The target was an SprT-like protein from an uncultured Caudovirales phage.

Target sequence: MRIRIANRTWSLDFVKASEMQSRANWGECDLPTARKPMMTVRRSLAPKAMLNVTVHEMLHACRPELSEEAVKDTADIIATALYKLGARITPPTV

The starting binder was a nanobody, numbered here sequentially along its chain: QVQLVESGGGLVQAGGSLRLSCAASGYTISNSVMGWYRQAPGKERELVAGINTSDGPPYYADSVKGRFTISRDNAKNTVYLQMNSLKPEDTAVYYCAAGKGSRIGFQYWGQGTQVTVSS

This is the structural model for those sequences.
Amino acid sequence: MRIRIANRTWSLDFVKASEMQSRANWGECDLPTARKPMMTVRRSLAPKAMLNVTVHEMLHACRPELSEEAVKDTADIIATALYKLGARITPPTV
Amino acid sequence: QVQLVESGGGLVQAGGSLRLSCAASGYTISNSVMGWYRQAPGKERELVAGINTSDGPPYYADSVKGRFTISRDNAKNTVYLQMNSLKPEDTAVYYCAAGKGSRIGFQYWGQGTQVTVSS
């Protein structure tokens, strides 16, 4: 899907582990100066994990200066709260 | 076996310049995103510059735009940070970081090099 962040159009895609740049990663985020900036989330994640990883990568896109620790702590709080409220990620069909 | 080794830190007067180097071994930098982070005392580590594998320009934090330049030399497997017009607020430990591919999610870190800017 496409999303506007800081006056740039980003893509947010849900992909197979083999399509990640690192198969160990659950999510990945481009530098915001990439020509076609992209966030990718592993499609095979459990619902709560998928919500957490999606928030995590969006935080990287919005605030690239934040440490990984700050992004993780923030994403854990937001995703837990949204999950308890019933929020779920429905990945787009291919 | 992956090592990132920073060098070029030191003490410099405000308005001065330093060039940091990050030599990589066991890792080919040409196909990965490279970044420079800094951590000032009492602060969280922040990304100050990043260099893409894509055609896009490097990333710079607003606080260093126009003063810092990130570059790489693929033949030497080395990434650089040219720091000009240094200010006391640039005082920090600077860390080189490497990701797998074109994305944030740095998996390899150097030991850090101290940069101290006196007024």

The site centered on a target strand, G27 to C29, and the loop running on from it to R35, flanked by Q21, H60, P64 and E65. The binder laid CDR3 along the strand, CDR2 against the loop, and framework residue L47 against the target's E65. No binding was measured; every structure and outcome here was computed.

## Step 1: Positions 104 and 105

I104M+G105N produced tighter predicted binding than the starting design. M104 kept isoleucine's backbone pairing with the target's C29 and its packing on C29, D30 and L31, while trading H60 for P64. Glycine at 105 had made no steady contact, whereas asparagine's amide hydrogen-bonded to the backbone of target G27 and C29, and it packed on E28. Either change could have helped, and both were carried forward.

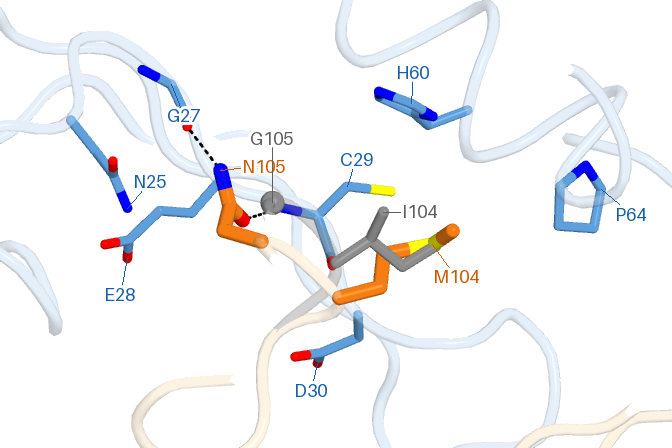
I104M+G105N near target G27, C29 and P64, with old side chains gray, new ones orange and target residues blue. Throughout, dashed lines are the polar contacts of just the one model drawn; the text goes by what most predictions agree on, which may be fewer bonds.

## Step 2: Along CDR3

G101T+S102N+M104W+N105Y was predicted to bind far more loosely than the best design so far. No reliable pose emerged. S102 had hydrogen-bonded to the target's Q21, and large aromatic rings at 104 and 105 may have crowded the target strand.

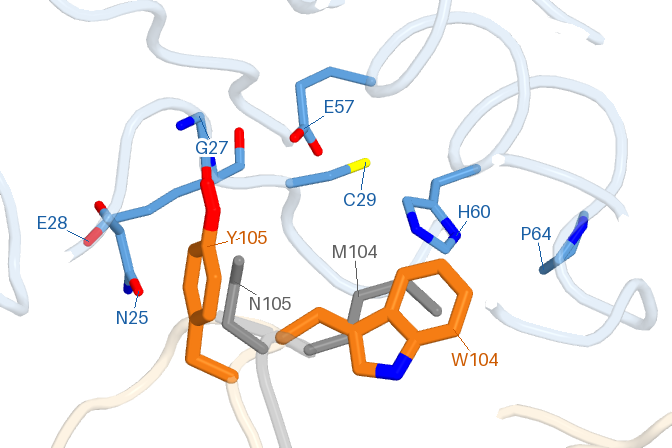
M104W+N105Y near target G27, C29 and H60.

## Step 3: CDR2 and CDR3 together

Were the binder to take on G50N+N52D+G101S+R103K, the predicted result would be a large loss of binding. Its placement was uncertain. N52 had hydrogen-bonded to the target's T33, and R103 had formed salt bridges with E28 and D30. Lysine kept the charge, but that did not suffice in this combination.

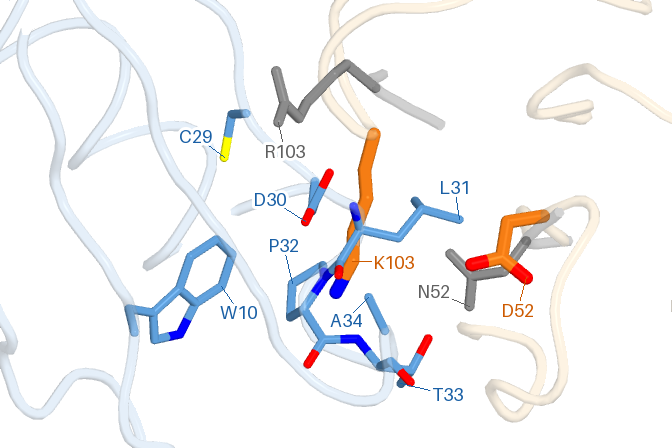
R103K+N52D laid onto the earlier pose, near target D30, L31 and T33.

## Step 4: Positions 51 and 101 to 103

I51V+G101S+S102V+R103N was evaluated for binding, and the computed call was strongly unfavorable. The model could not place it confidently. Valine lacked serine's hydroxyl for the target's Q21, and asparagine lacked arginine's reach and charge, though neither change was isolated.

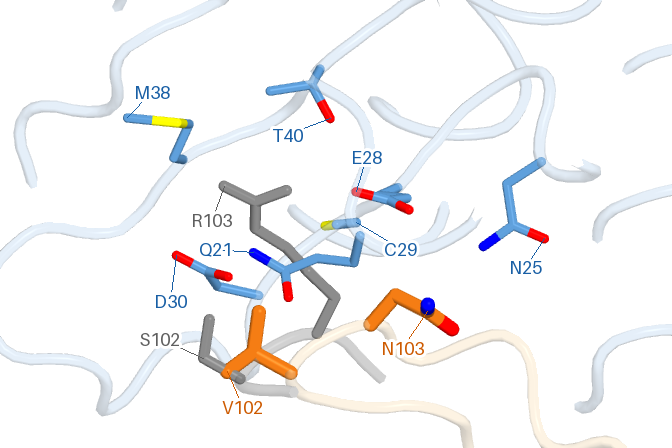
R103N+S102V near target Q21, E28 and D30.

## Step 5: Positions 58 and 103

P58A+R103Y produced far looser predicted binding than the best design so far. Position 58 still only grazed the target's T33. Y103 packed on target Q21 and E28 and hydrogen-bonded to N25, but gave up arginine's salt bridges and its packing on C29 and D30. The binder's N105 also lost its hold on G27 and E28, suggesting that CDR3 sat less well.

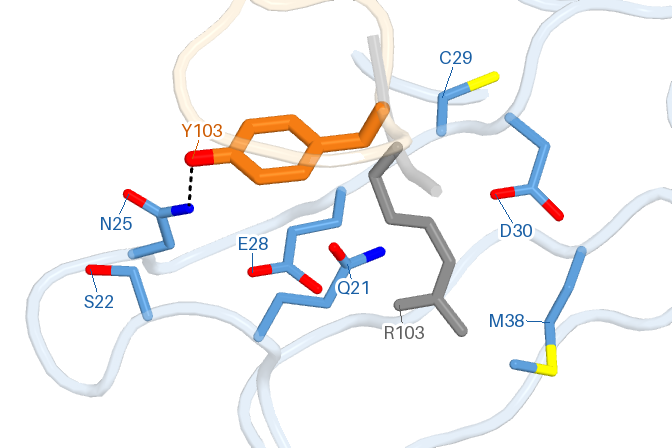
R103Y near target Q21, N25 and E28.

## Step 6: Positions 59 and 105

For Y59L+N105R, the computed forecast was much weaker binding. No dependable pose was found. Y59 had rested on the target's P64, and leucine offered no flat ring for that contact. Arginine may also have been too long to replace asparagine against the target strand.

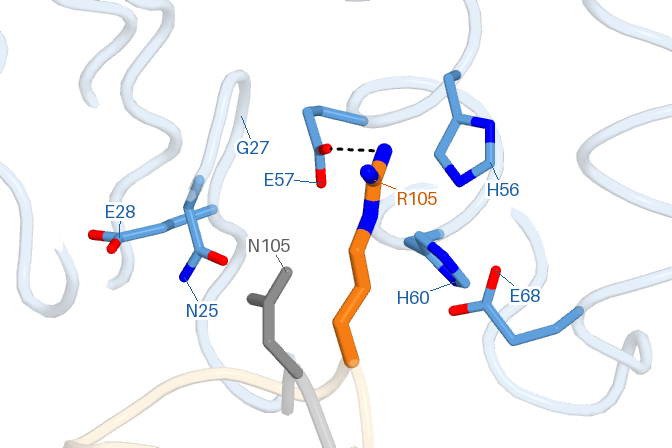
N105R near target G27, E28 and E57.

## Step 7: CDR2 and position 102

With G50D+S54A+D55G+S102E, the binder would be expected to lose much of its binding. The complex was not confidently modelled. The three CDR2 positions had made only glancing contact. Glutamate at 102 put a negative charge near the target's D30, a plausible but unproven source of repulsion.

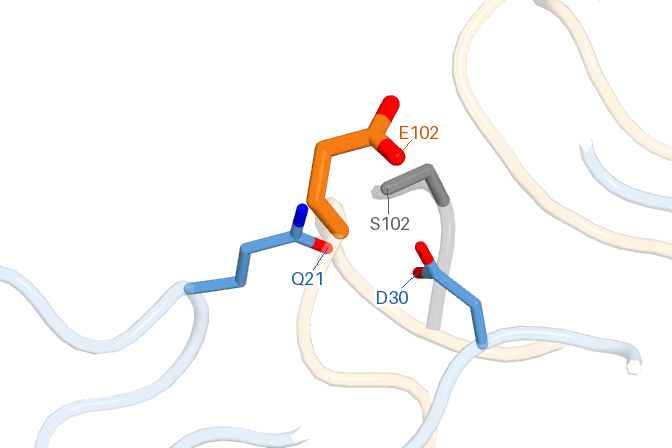
S102E laid onto the earlier pose, near target Q21 and D30.

## Step 8: Positions 51, 58, 103 and 105

The predicted effect of I51P+P58Y+R103Y+N105V was strongly unfavorable. Its pose was unresolved. Valine could not make N105's side-chain hydrogen bonds to the target backbone, R103's charge was gone, and proline at 51 may have distorted the strand leading into CDR2.

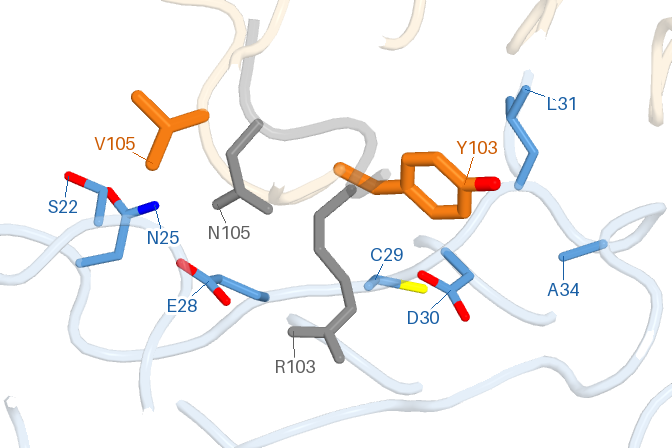
R103Y+N105V laid onto the earlier pose, near target E28, C29 and D30.

## Step 9: Positions 52, 58, 102 and 103

N52Y+P58T+S102R+R103L produced far looser predicted binding than the best design so far. Again there was no trustworthy pose. The set replaced residues that had hydrogen-bonded to the target's T33, Q21 and T40, and moved the positive charge from 103 to 102. The cause could not be singled out.

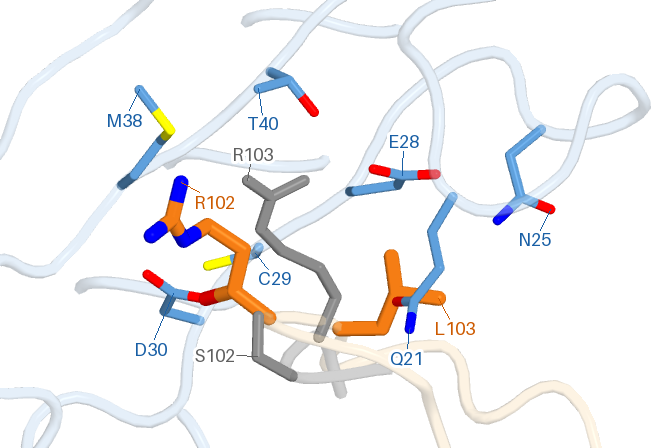
R103L+S102R near target Q21, E28 and D30.

## Step 10: Positions 57, 99, 103 and 107

P57S+G99S+R103T+Q107D was predicted to bind more tightly than the best design so far. T103 packed on the target's E28 and C29 without arginine's salt bridges, so those were evidently dispensable here. S57 hydrogen-bonded to the backbone of target T33, where proline had packed. The binder's P58 gained a backbone hydrogen bond to T33 and Y59 reached L31, while N52 let go of both. S99 and D107 made no steady contact. The contacts did not clearly explain the gain. All four changes were kept.

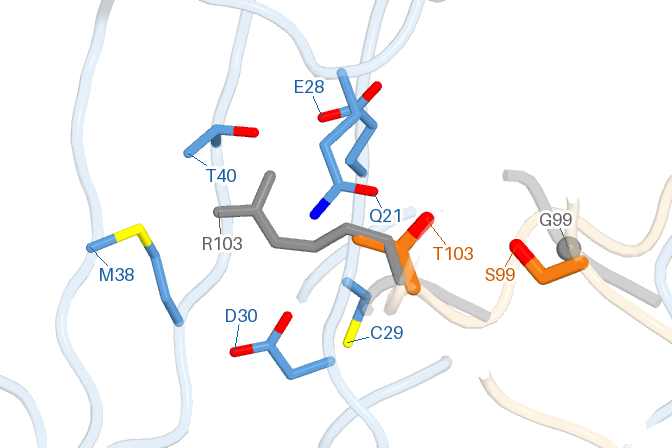
R103T+G99S near target Q21, E28 and C29.

## Step 11: Positions 50 and 55

Were the binder to take on G50W+D55E, a large loss of binding would be predicted. The model settled on no reliable pose. G50 had lain just beside the target's L31, perhaps leaving no room for tryptophan, while D55 had only brushed R35.

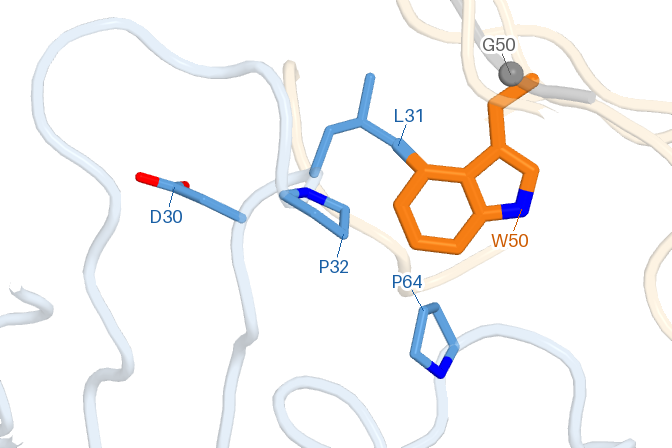
G50W near target L31, P32 and P64.

## Step 12: Positions 50, 59, 102 and 105

G50L+Y59F+S102R+N105R was assessed, and the computed verdict was strongly unfavorable. L50 packed on the target's L31, while F59 left L31 and touched P64 and E65. R102 and R105 formed salt bridges with target D30 and E57, respectively. However, the pose shifted, and the framework lost its hydrogen bonds from E44 to target S67 and from L47 to target E65. The new charge pairs apparently did not offset that displacement.

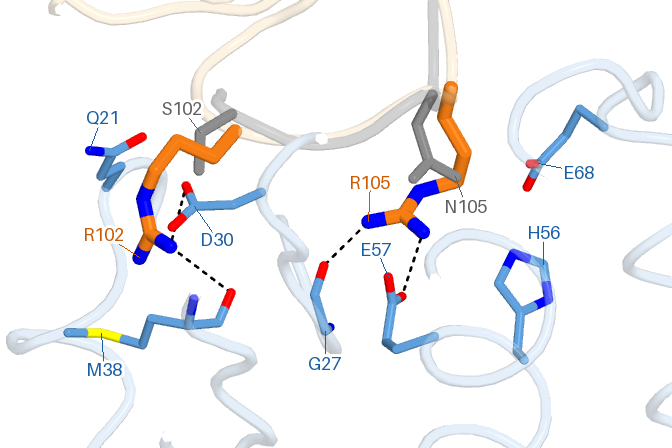
S102R+N105R near target D30, E57 and E68, with the old binder laid onto the new pose.

## Step 13: Positions 54, 55, 102 and 103

S54G+D55E+S102K+T103Y produced tighter predicted binding than the best design so far. Position 54 stayed out of contact, while the longer E55 packed on the target's R35 and hydrogen-bonded to its backbone. K102 traded serine's side-chain bond to target Q21 for a salt bridge with D30. Y103 spread across Q21, E28, C29, D30 and M38, well beyond threonine's reach, and binder residues 99 to 101 also engaged Q21.

Tyrosine sat differently than in step 5, so its value probably depended on its neighbors. All four changes were carried forward.

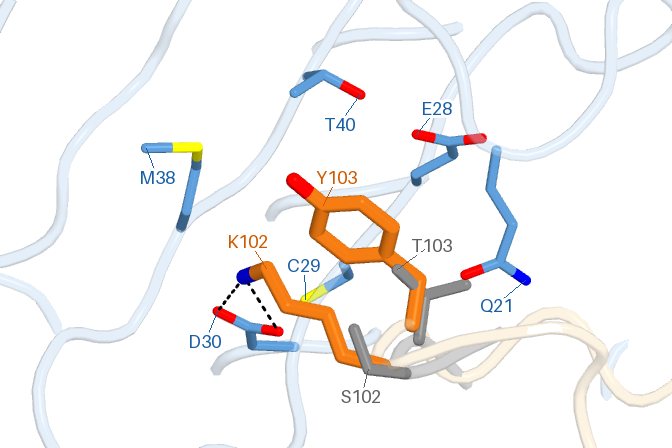
T103Y+S102K near target Q21, D30 and M38.

## Step 14: Positions 102, 104, 105 and 107

The outlook for K102N+M104F+N105H+D107Q was far looser predicted binding. N102 lost the salt bridge to the target's D30, and F104 no longer packed on that residue. H105 hydrogen-bonded to target E57 instead of G27, while Q107 made no steady contact. The framework hydrogen bonds disappeared too, suggesting effects beyond CDR3.

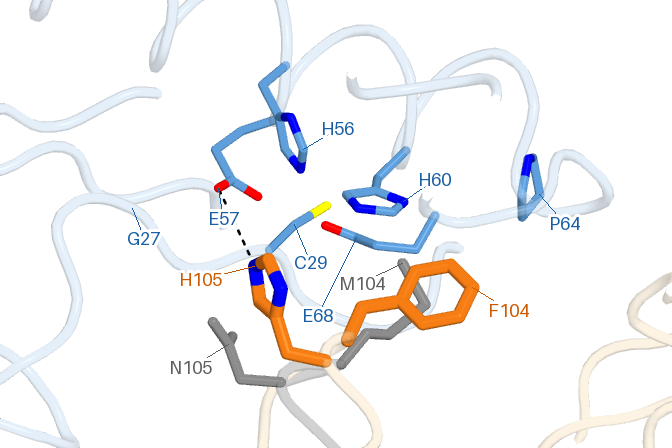
M104F+N105H near target G27, E57 and H60.

## Step 15: Positions 102 and 104

Taking on K102S+M104I would bring a predicted loss of binding. Both changes restored starting residues. S102 regained its side-chain bond to the target's Q21 but lost the D30 salt bridge. I104 kept most of methionine's contacts, though not D30. A weaker grip on D30 was a plausible cause, although the binder's V33 and E55 also lost contacts.

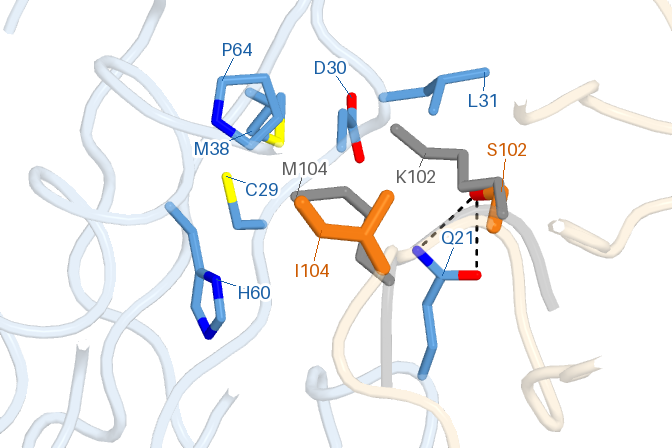
M104I+K102S near target Q21, C29 and D30.

## Step 16: Positions 59 and 101

Y59F+G101S was evaluated, and the predicted effect on binding was unfavorable. F59 kept tyrosine's packing on the target's L31 and P64. S101 packed on target Q21 but lost glycine's backbone hydrogen bond to it, and binder residues 99, 100 and 102 lost their Q21 contacts too. This suggested that the turn needed glycine's flexibility, though the missing tyrosine hydroxyl could also have mattered.

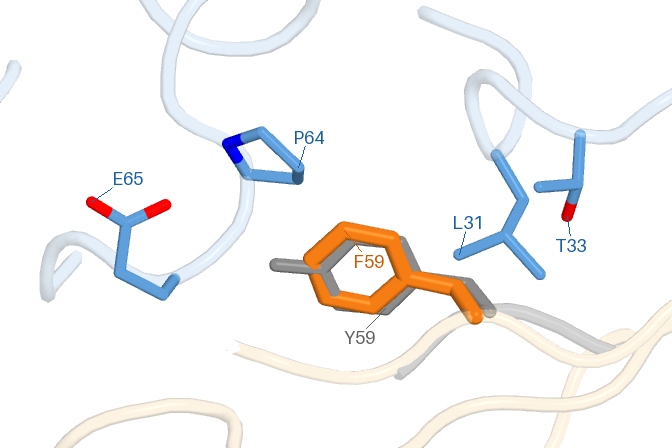
Y59F near target L31 and P64.

## What the predictions favored

The best design overall came from step 13 and included the changes from steps 1 and 10. It had a confidently modelled interface and was predicted to bind far better than the start.

Final sequence: QVQLVESGGGLVQAGGSLRLSCAASGYTISNSVMGWYRQAPGKERELVAGINTGEGSPYYADSVKGRFTISRDNAKNTVYLQMNSLKPEDTAVYYCAASKGKYMNFDYWGQGTQVTVSS

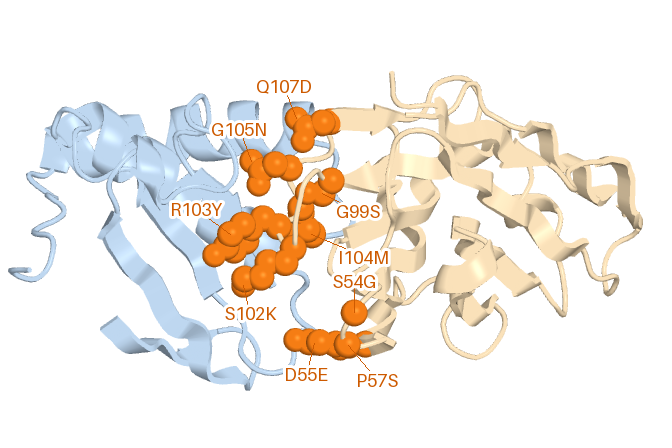
The final complex, with the target pale blue, the binder pale orange and side chains that differ from the start as orange spheres.

CDR3 carried most of the interface. The predictions favored glycine at 101 in the turn around the target's Q21, lysine at 102 facing D30, and tyrosine beside it at 103, covering E28 to D30 and M38. Position 104 suited flexible, hydrophobic methionine, its backbone paired with target C29, and 105 suited a compact amide bonding to G27. In CDR2, they favored Y59 against target L31 and P64, and E55 reaching R35.

They disfavored sets that enlarged G50 or G101, put aromatic rings at 104, replaced N105, or pulled framework E44 and L47 away from target S67 and E65. Added salt bridges did not guarantee a predicted gain. Because the changes always came in groups, these preferences were inferences about combinations.